Scientist: The target is a cyclic nucleotide-binding domain-containing protein from Anaerostipes hadrus, possibly just one domain of it, and the binder is a nanobody.

Target sequence: MEGFENINISEHCKQRYVERMKDITDRQELRRYIVLYEQDIIQNIRKMLQFGEIIYTGKNFEAKDNKIIHIILNGAWLVFVGKDSQTAITMYKIDLGLDEDFNKDYIQKFLEKLKGIDQEYQEQEEDIRNSVLEMDQEMEECDEKIEEHQKLIRDYENRKAGIKESKRSLDVYLNEIDLKRRDIISRLICKKAM

Starting nanobody: QVQLQESGGGSVQAGGSLTLSCAASGYIENIEVMGWFRQAPGKENEGVAAIFIFFNAPTYADSVKGRFTISRDNAKDTVYLRMNSLKPEDTAIYYCASATRGEDPDGYPTYWGQGTQVTVSS

What does the site look like?

Colleague: The target offers a loop from I94 to D99, including the hydrophobic L96 and L98, and a helical face bearing F102, D105, Y106, K109, F110 and K113. The nanobody's CDR2 lies against that face, while CDR1 and CDR3 reach the loop. Numbering is sequential along each chain, with no antibody scheme. All structures and outcomes here are computed, and no experiment backs them.

Scientist: Taking the start as the reference, what does A50L+P105M do?

Colleague: It scores below the reference. The binder's A50 in CDR2 rests against target F102, while its P105 in CDR3 has no steady partner. The variant cannot be placed reliably on the target. Leucine may crowd F102, or losing proline may loosen CDR3.

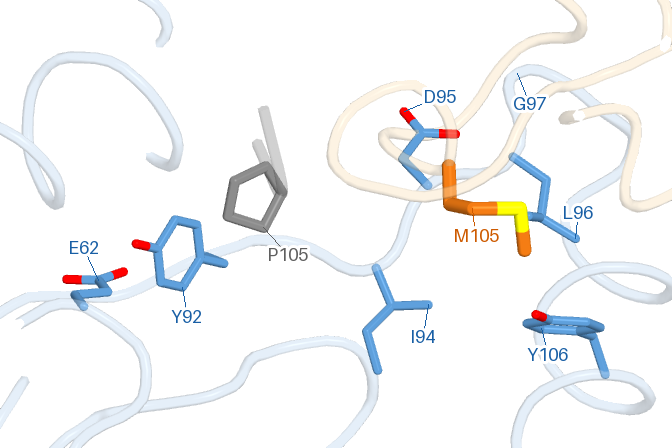
P105M overlaid on the earlier pose near target Y92, I94 and D95, with the old side chain gray, the new one orange and target residues blue. The close-ups each come from a single predicted structure, whose polar contacts are dashed; the text goes by what most predictions agree on, which may be fewer bonds.

Scientist: What about Y108F?

Colleague: The predicted effect is positive, so this becomes the reference. The binder's Y108 in CDR3 touches target L96 and hydrogen-bonds to target Y106. Phenylalanine lacks the hydroxyl, but keeps L96, packs against Y106 and forms a backbone hydrogen bond with target D95. The binder's F54 also picks up target F110. A plain ring may settle better among these largely nonpolar neighbours.

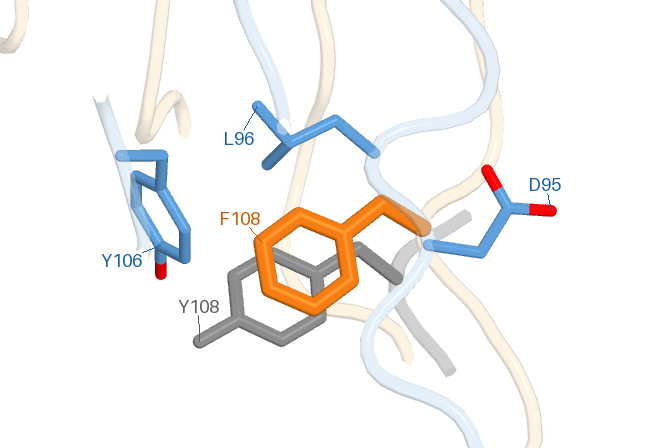
Y108F with target D95, L96 and Y106.

Scientist: And F55W+F108Y?

Colleague: That scores far below the reference, with no dependable pose. The binder's F55 in CDR2 lies against target F110 and the lysines K109 and K113, whose long carbon chains offer nonpolar surface. Since Y108 merely restores the starting residue, suspicion falls on tryptophan, which may be too bulky there.

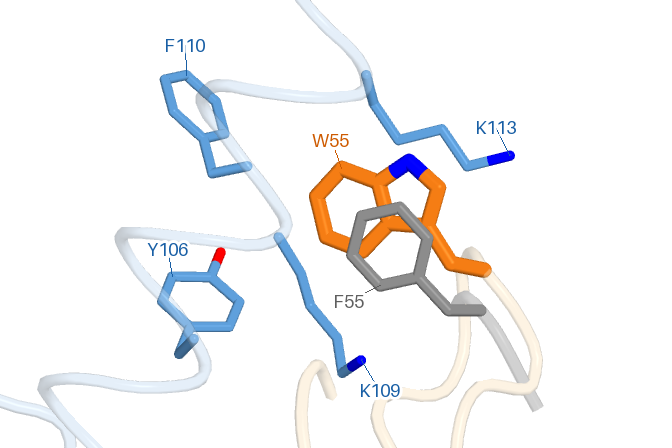
F55W with target Y106, K109, F110 and K113.

Scientist: How does F52H+P105Q fare?

Colleague: The predicted effect is strongly negative. In the reference, the binder's F52 spans target D105, Y106 and K109, and its P105 now touches target Y92. Both changes put polar groups in place of nonpolar packing, which could explain why no convincing complex emerges, though their shares cannot be separated.

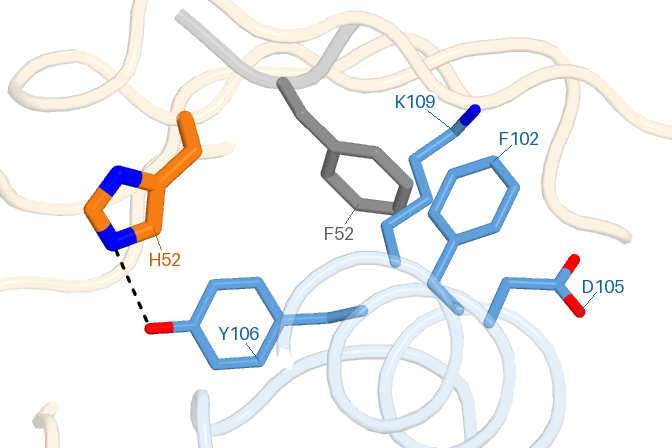
F52H with target F102, D105, Y106 and K109.

Scientist: What happens with F55W+F108G?

Colleague: It lands far below the reference, and its placement is uncertain. Tryptophan again replaces the ring facing target K109, F110 and K113. Glycine removes the side chain that covers target L96 and Y106 and makes CDR3 more flexible. Either could be costly.

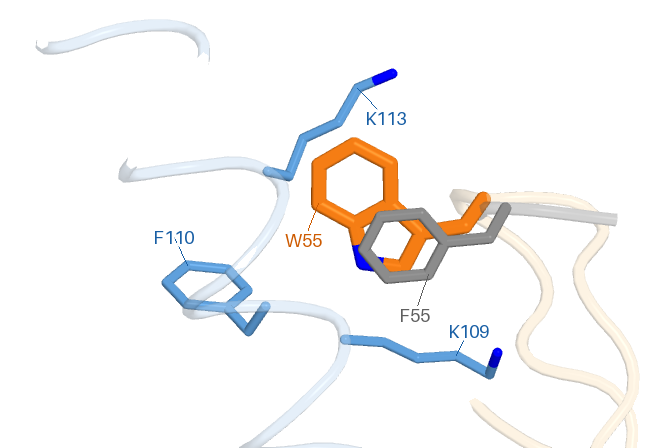
F55W with target K109, F110 and K113.

Scientist: And F54S+F108L?

Colleague: The predicted effect is large and negative, leaving no trustworthy pose. The binder loses the ring at 54 that meets target F110 and the ring at 108 that meets target L96 and Y106. Serine is small and polar, and leucine, though hydrophobic, has no flat face, so both patches may be less well covered.

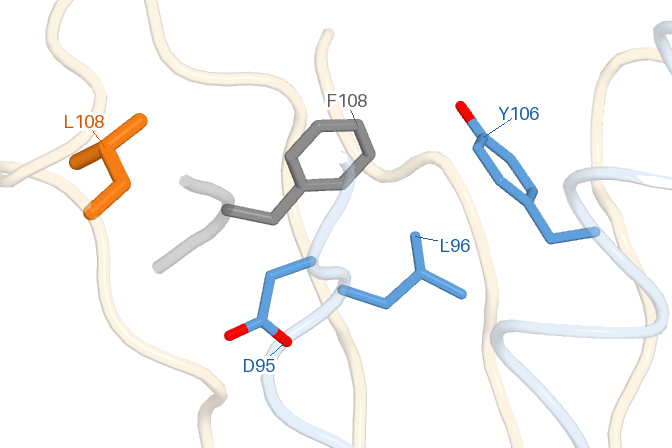
F108L overlaid on the earlier pose, with target D95, L96 and Y106.

Scientist: What does E103Y+F108Y give?

Colleague: A design far below the reference, with no settled position on the target. It gives up the F108 arrangement at target D95, L96 and Y106, but the start has a pose with Y108, which points toward E103Y. The binder's E103 in CDR3 has no stable target contact, so the contacts don't explain this.

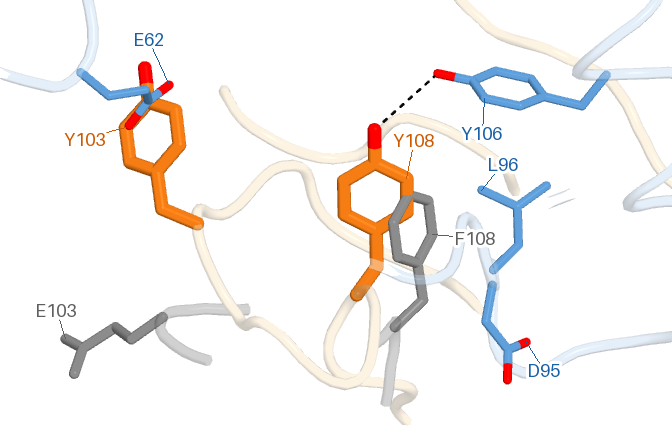
E103Y+F108Y with target E62, D95, L96 and Y106.

Scientist: How about A99P+G107L?

Colleague: Its predicted effect is sharply negative. The binder's A99 nestles against target L96 and L98, and its G107 grazes target D95. Proline restricts the backbone, and leucine cannot easily adopt some conformations open to glycine. Either might distort CDR3, though the pose is too uncertain to tell.

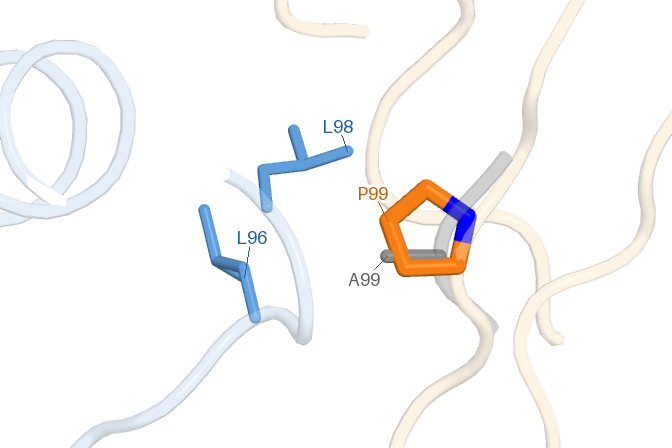
A99P with target L96 and L98.

Scientist: And A50Y+T110L?

Colleague: This scores far below the reference and yields no reliable complex. The binder's A50 meets target F102, and its T110 in CDR3 sits against target G97 and L98. Both replacements are larger and may not fit. Leucine at 50 also appears in a design that scores lower, though likewise with a second change.

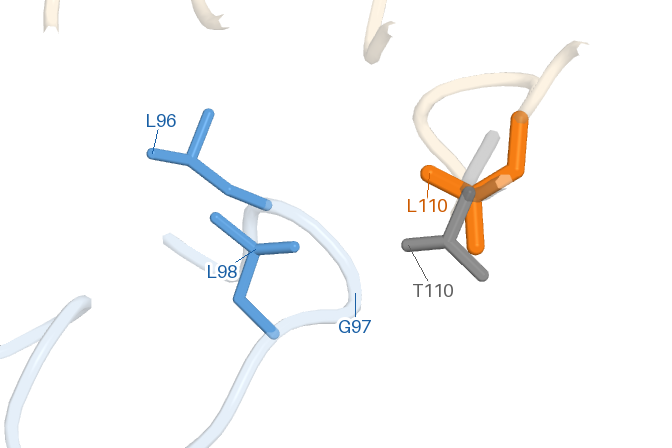
T110L with target L96, G97 and L98.

Scientist: What about S98K+F108Y?

Colleague: The predicted effect is negative, again without a clear pose. The binder's S98 only brushes target L98, and a long, charged lysine may suit that hydrophobic spot poorly. Restoring Y108 also undoes an earlier gain, so lysine cannot take all the blame.

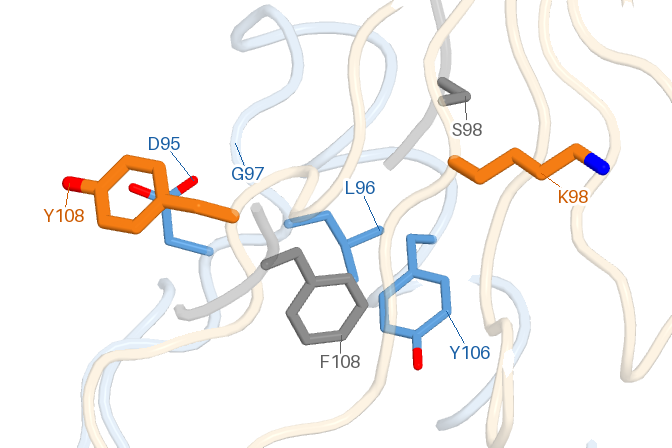
S98K+F108Y with target D95, L96, G97 and Y106.

Scientist: Where does F54L+F55I come out?

Colleague: Far below the reference, with its placement unresolved. Between them, the binder's two rings cover target K109, F110 and K113. The replacements remain hydrophobic, so shape may be the issue: position 54 might need its ring, or isoleucine's branch near the backbone might disturb CDR2.

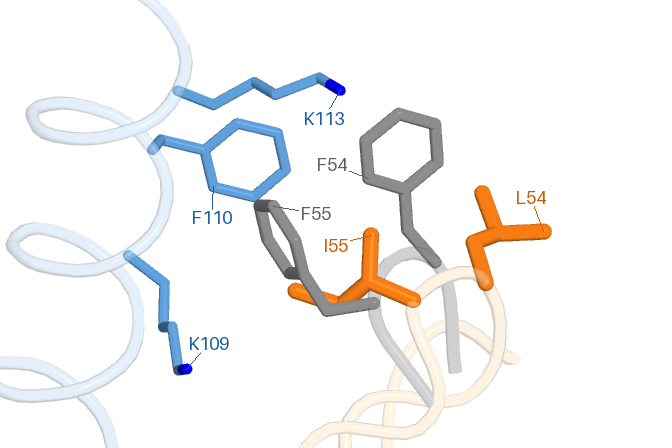
F54L+F55I overlaid on the earlier pose, with target K109, F110 and K113.

Scientist: And G102L alone?

Colleague: The predicted effect is strongly negative, and no credible pose remains. The binder's G102 has no steady contact with the target, so lost packing is no explanation. CDR3 may need glycine's backbone freedom, or its small size, to take the shape it has in the reference.

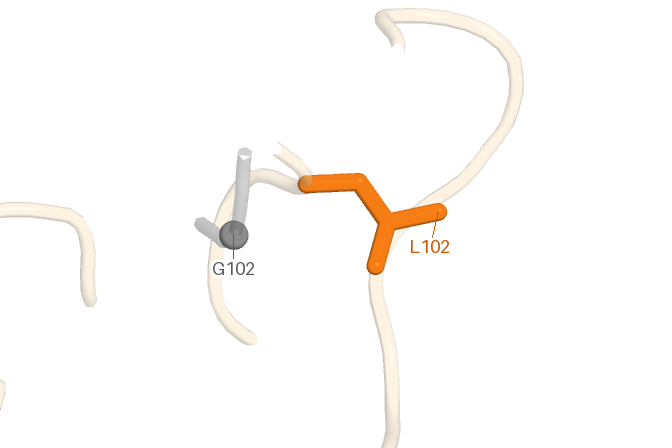
G102L, with no target residue near enough to draw.

Scientist: What does F55L+D104H do?

Colleague: It scores above the reference and replaces it. The binder's L55 keeps target K109, F110 and K113 and adds Y106, so this position does not need a ring. Residue 104 has no steady partner before or after. Target Y106 gains the binder's E32 but loses its V33 and F108, and the backbone bond from F108 to target D95 goes too. Leucine may fit the helix better, or removing a negative charge may help near the target's acidic loop. Neither change is isolated.

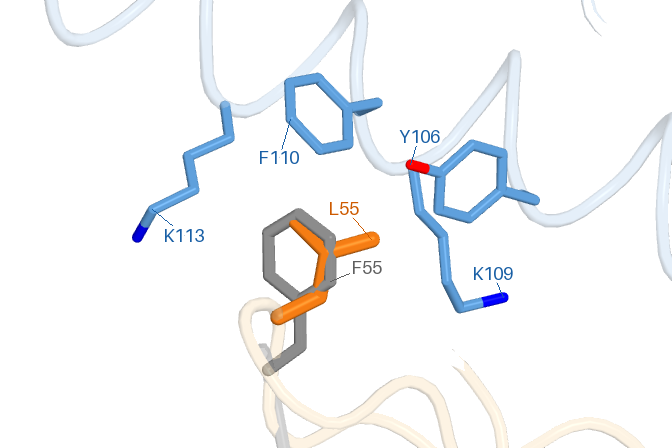
F55L with target Y106, K109, F110 and K113.

Scientist: And F54Y+E103R?

Colleague: It scores about level with the reference, so neither change is kept. Tyrosine at binder position 54 meets target F110 and K113 just as phenylalanine does, suggesting that the hydroxyl is tolerated. Residue 103 finds no lasting partner as glutamate or arginine.

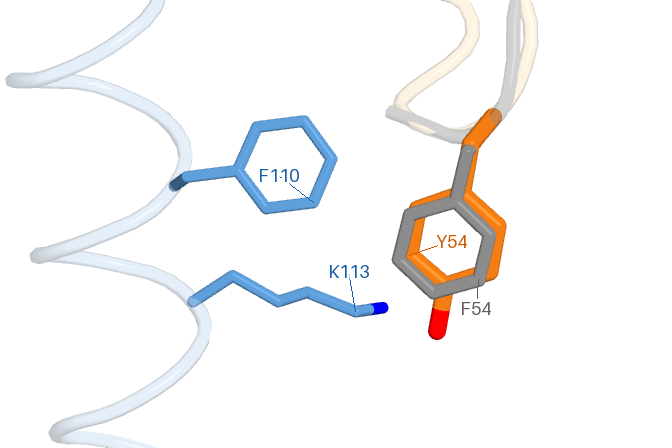
F54Y with target F110 and K113.

Scientist: What about E103R+P109Q?

Colleague: The predicted effect is positive, and both changes carry forward. Neither CDR3 position has a steady target contact, before or after, but their neighbours gain some. The binder's H104 hydrogen-bonds to target Y92, and its P105 packs against target I94 and forms a backbone hydrogen bond with D95. Replacing proline may let CDR3 shift, with arginine possibly contributing, but neither is tried alone.

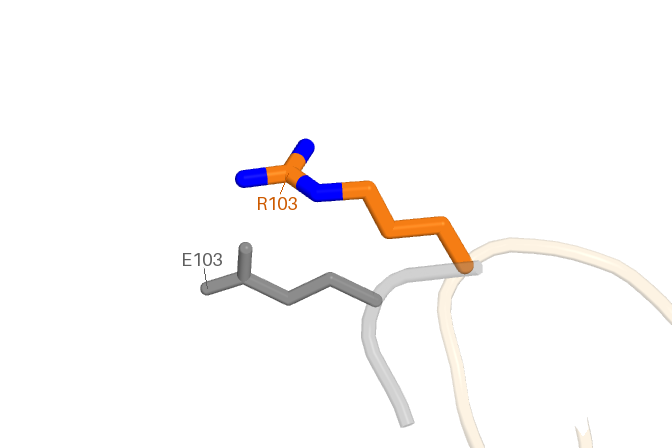
E103R, with no target residue near enough to draw.

Scientist: Which design is best overall?

Colleague: That one, carrying F55L+E103R+D104H+Y108F+P109Q. It scores far above the start, although its predicted interface is only moderately confident.

Final sequence: QVQLQESGGGSVQAGGSLTLSCAASGYIENIEVMGWFRQAPGKENEGVAAIFIFLNAPTYADSVKGRFTISRDNAKDTVYLRMNSLKPEDTAIYYCASATRGRHPDGFQTYWGQGTQVTVSS

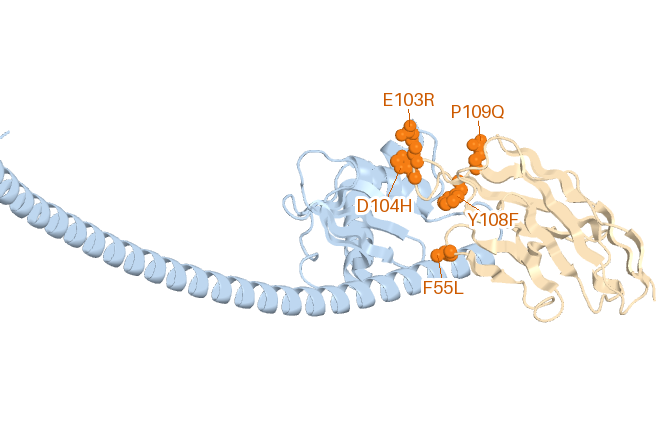
The final complex, with the target pale blue, the binder pale orange and side chains that differ from the start as orange spheres.

Scientist: So what does this target want from a binder?

Colleague: The predictions favor nonpolar cover along the target's helix: rings at binder positions 52 and 54, leucine at 55, and a small A50 against target F102. Polar support comes from hydrogen bonds between binder T59 and target D105, and between binder E32 and target Y106.

At the target's loop, they favor phenylalanine at binder position 108 against L96, with the binder's V33, F37, A99 and T110 gathered around target L98. The binder's H104 and P105 extend the interface to target Y92, and its D106 forms a salt bridge with target R20. Glycine at binder position 102 is worth keeping, and R103 with Q109 is favored as a pair.

The clearest thing to avoid is leucine at binder position 102. The predictions also lean against tryptophan at 55, bulk at 50, 98 or 110, losing the rings at 52, 54 or 108, and changing A99, P105 or G107, though those warnings all come from paired changes.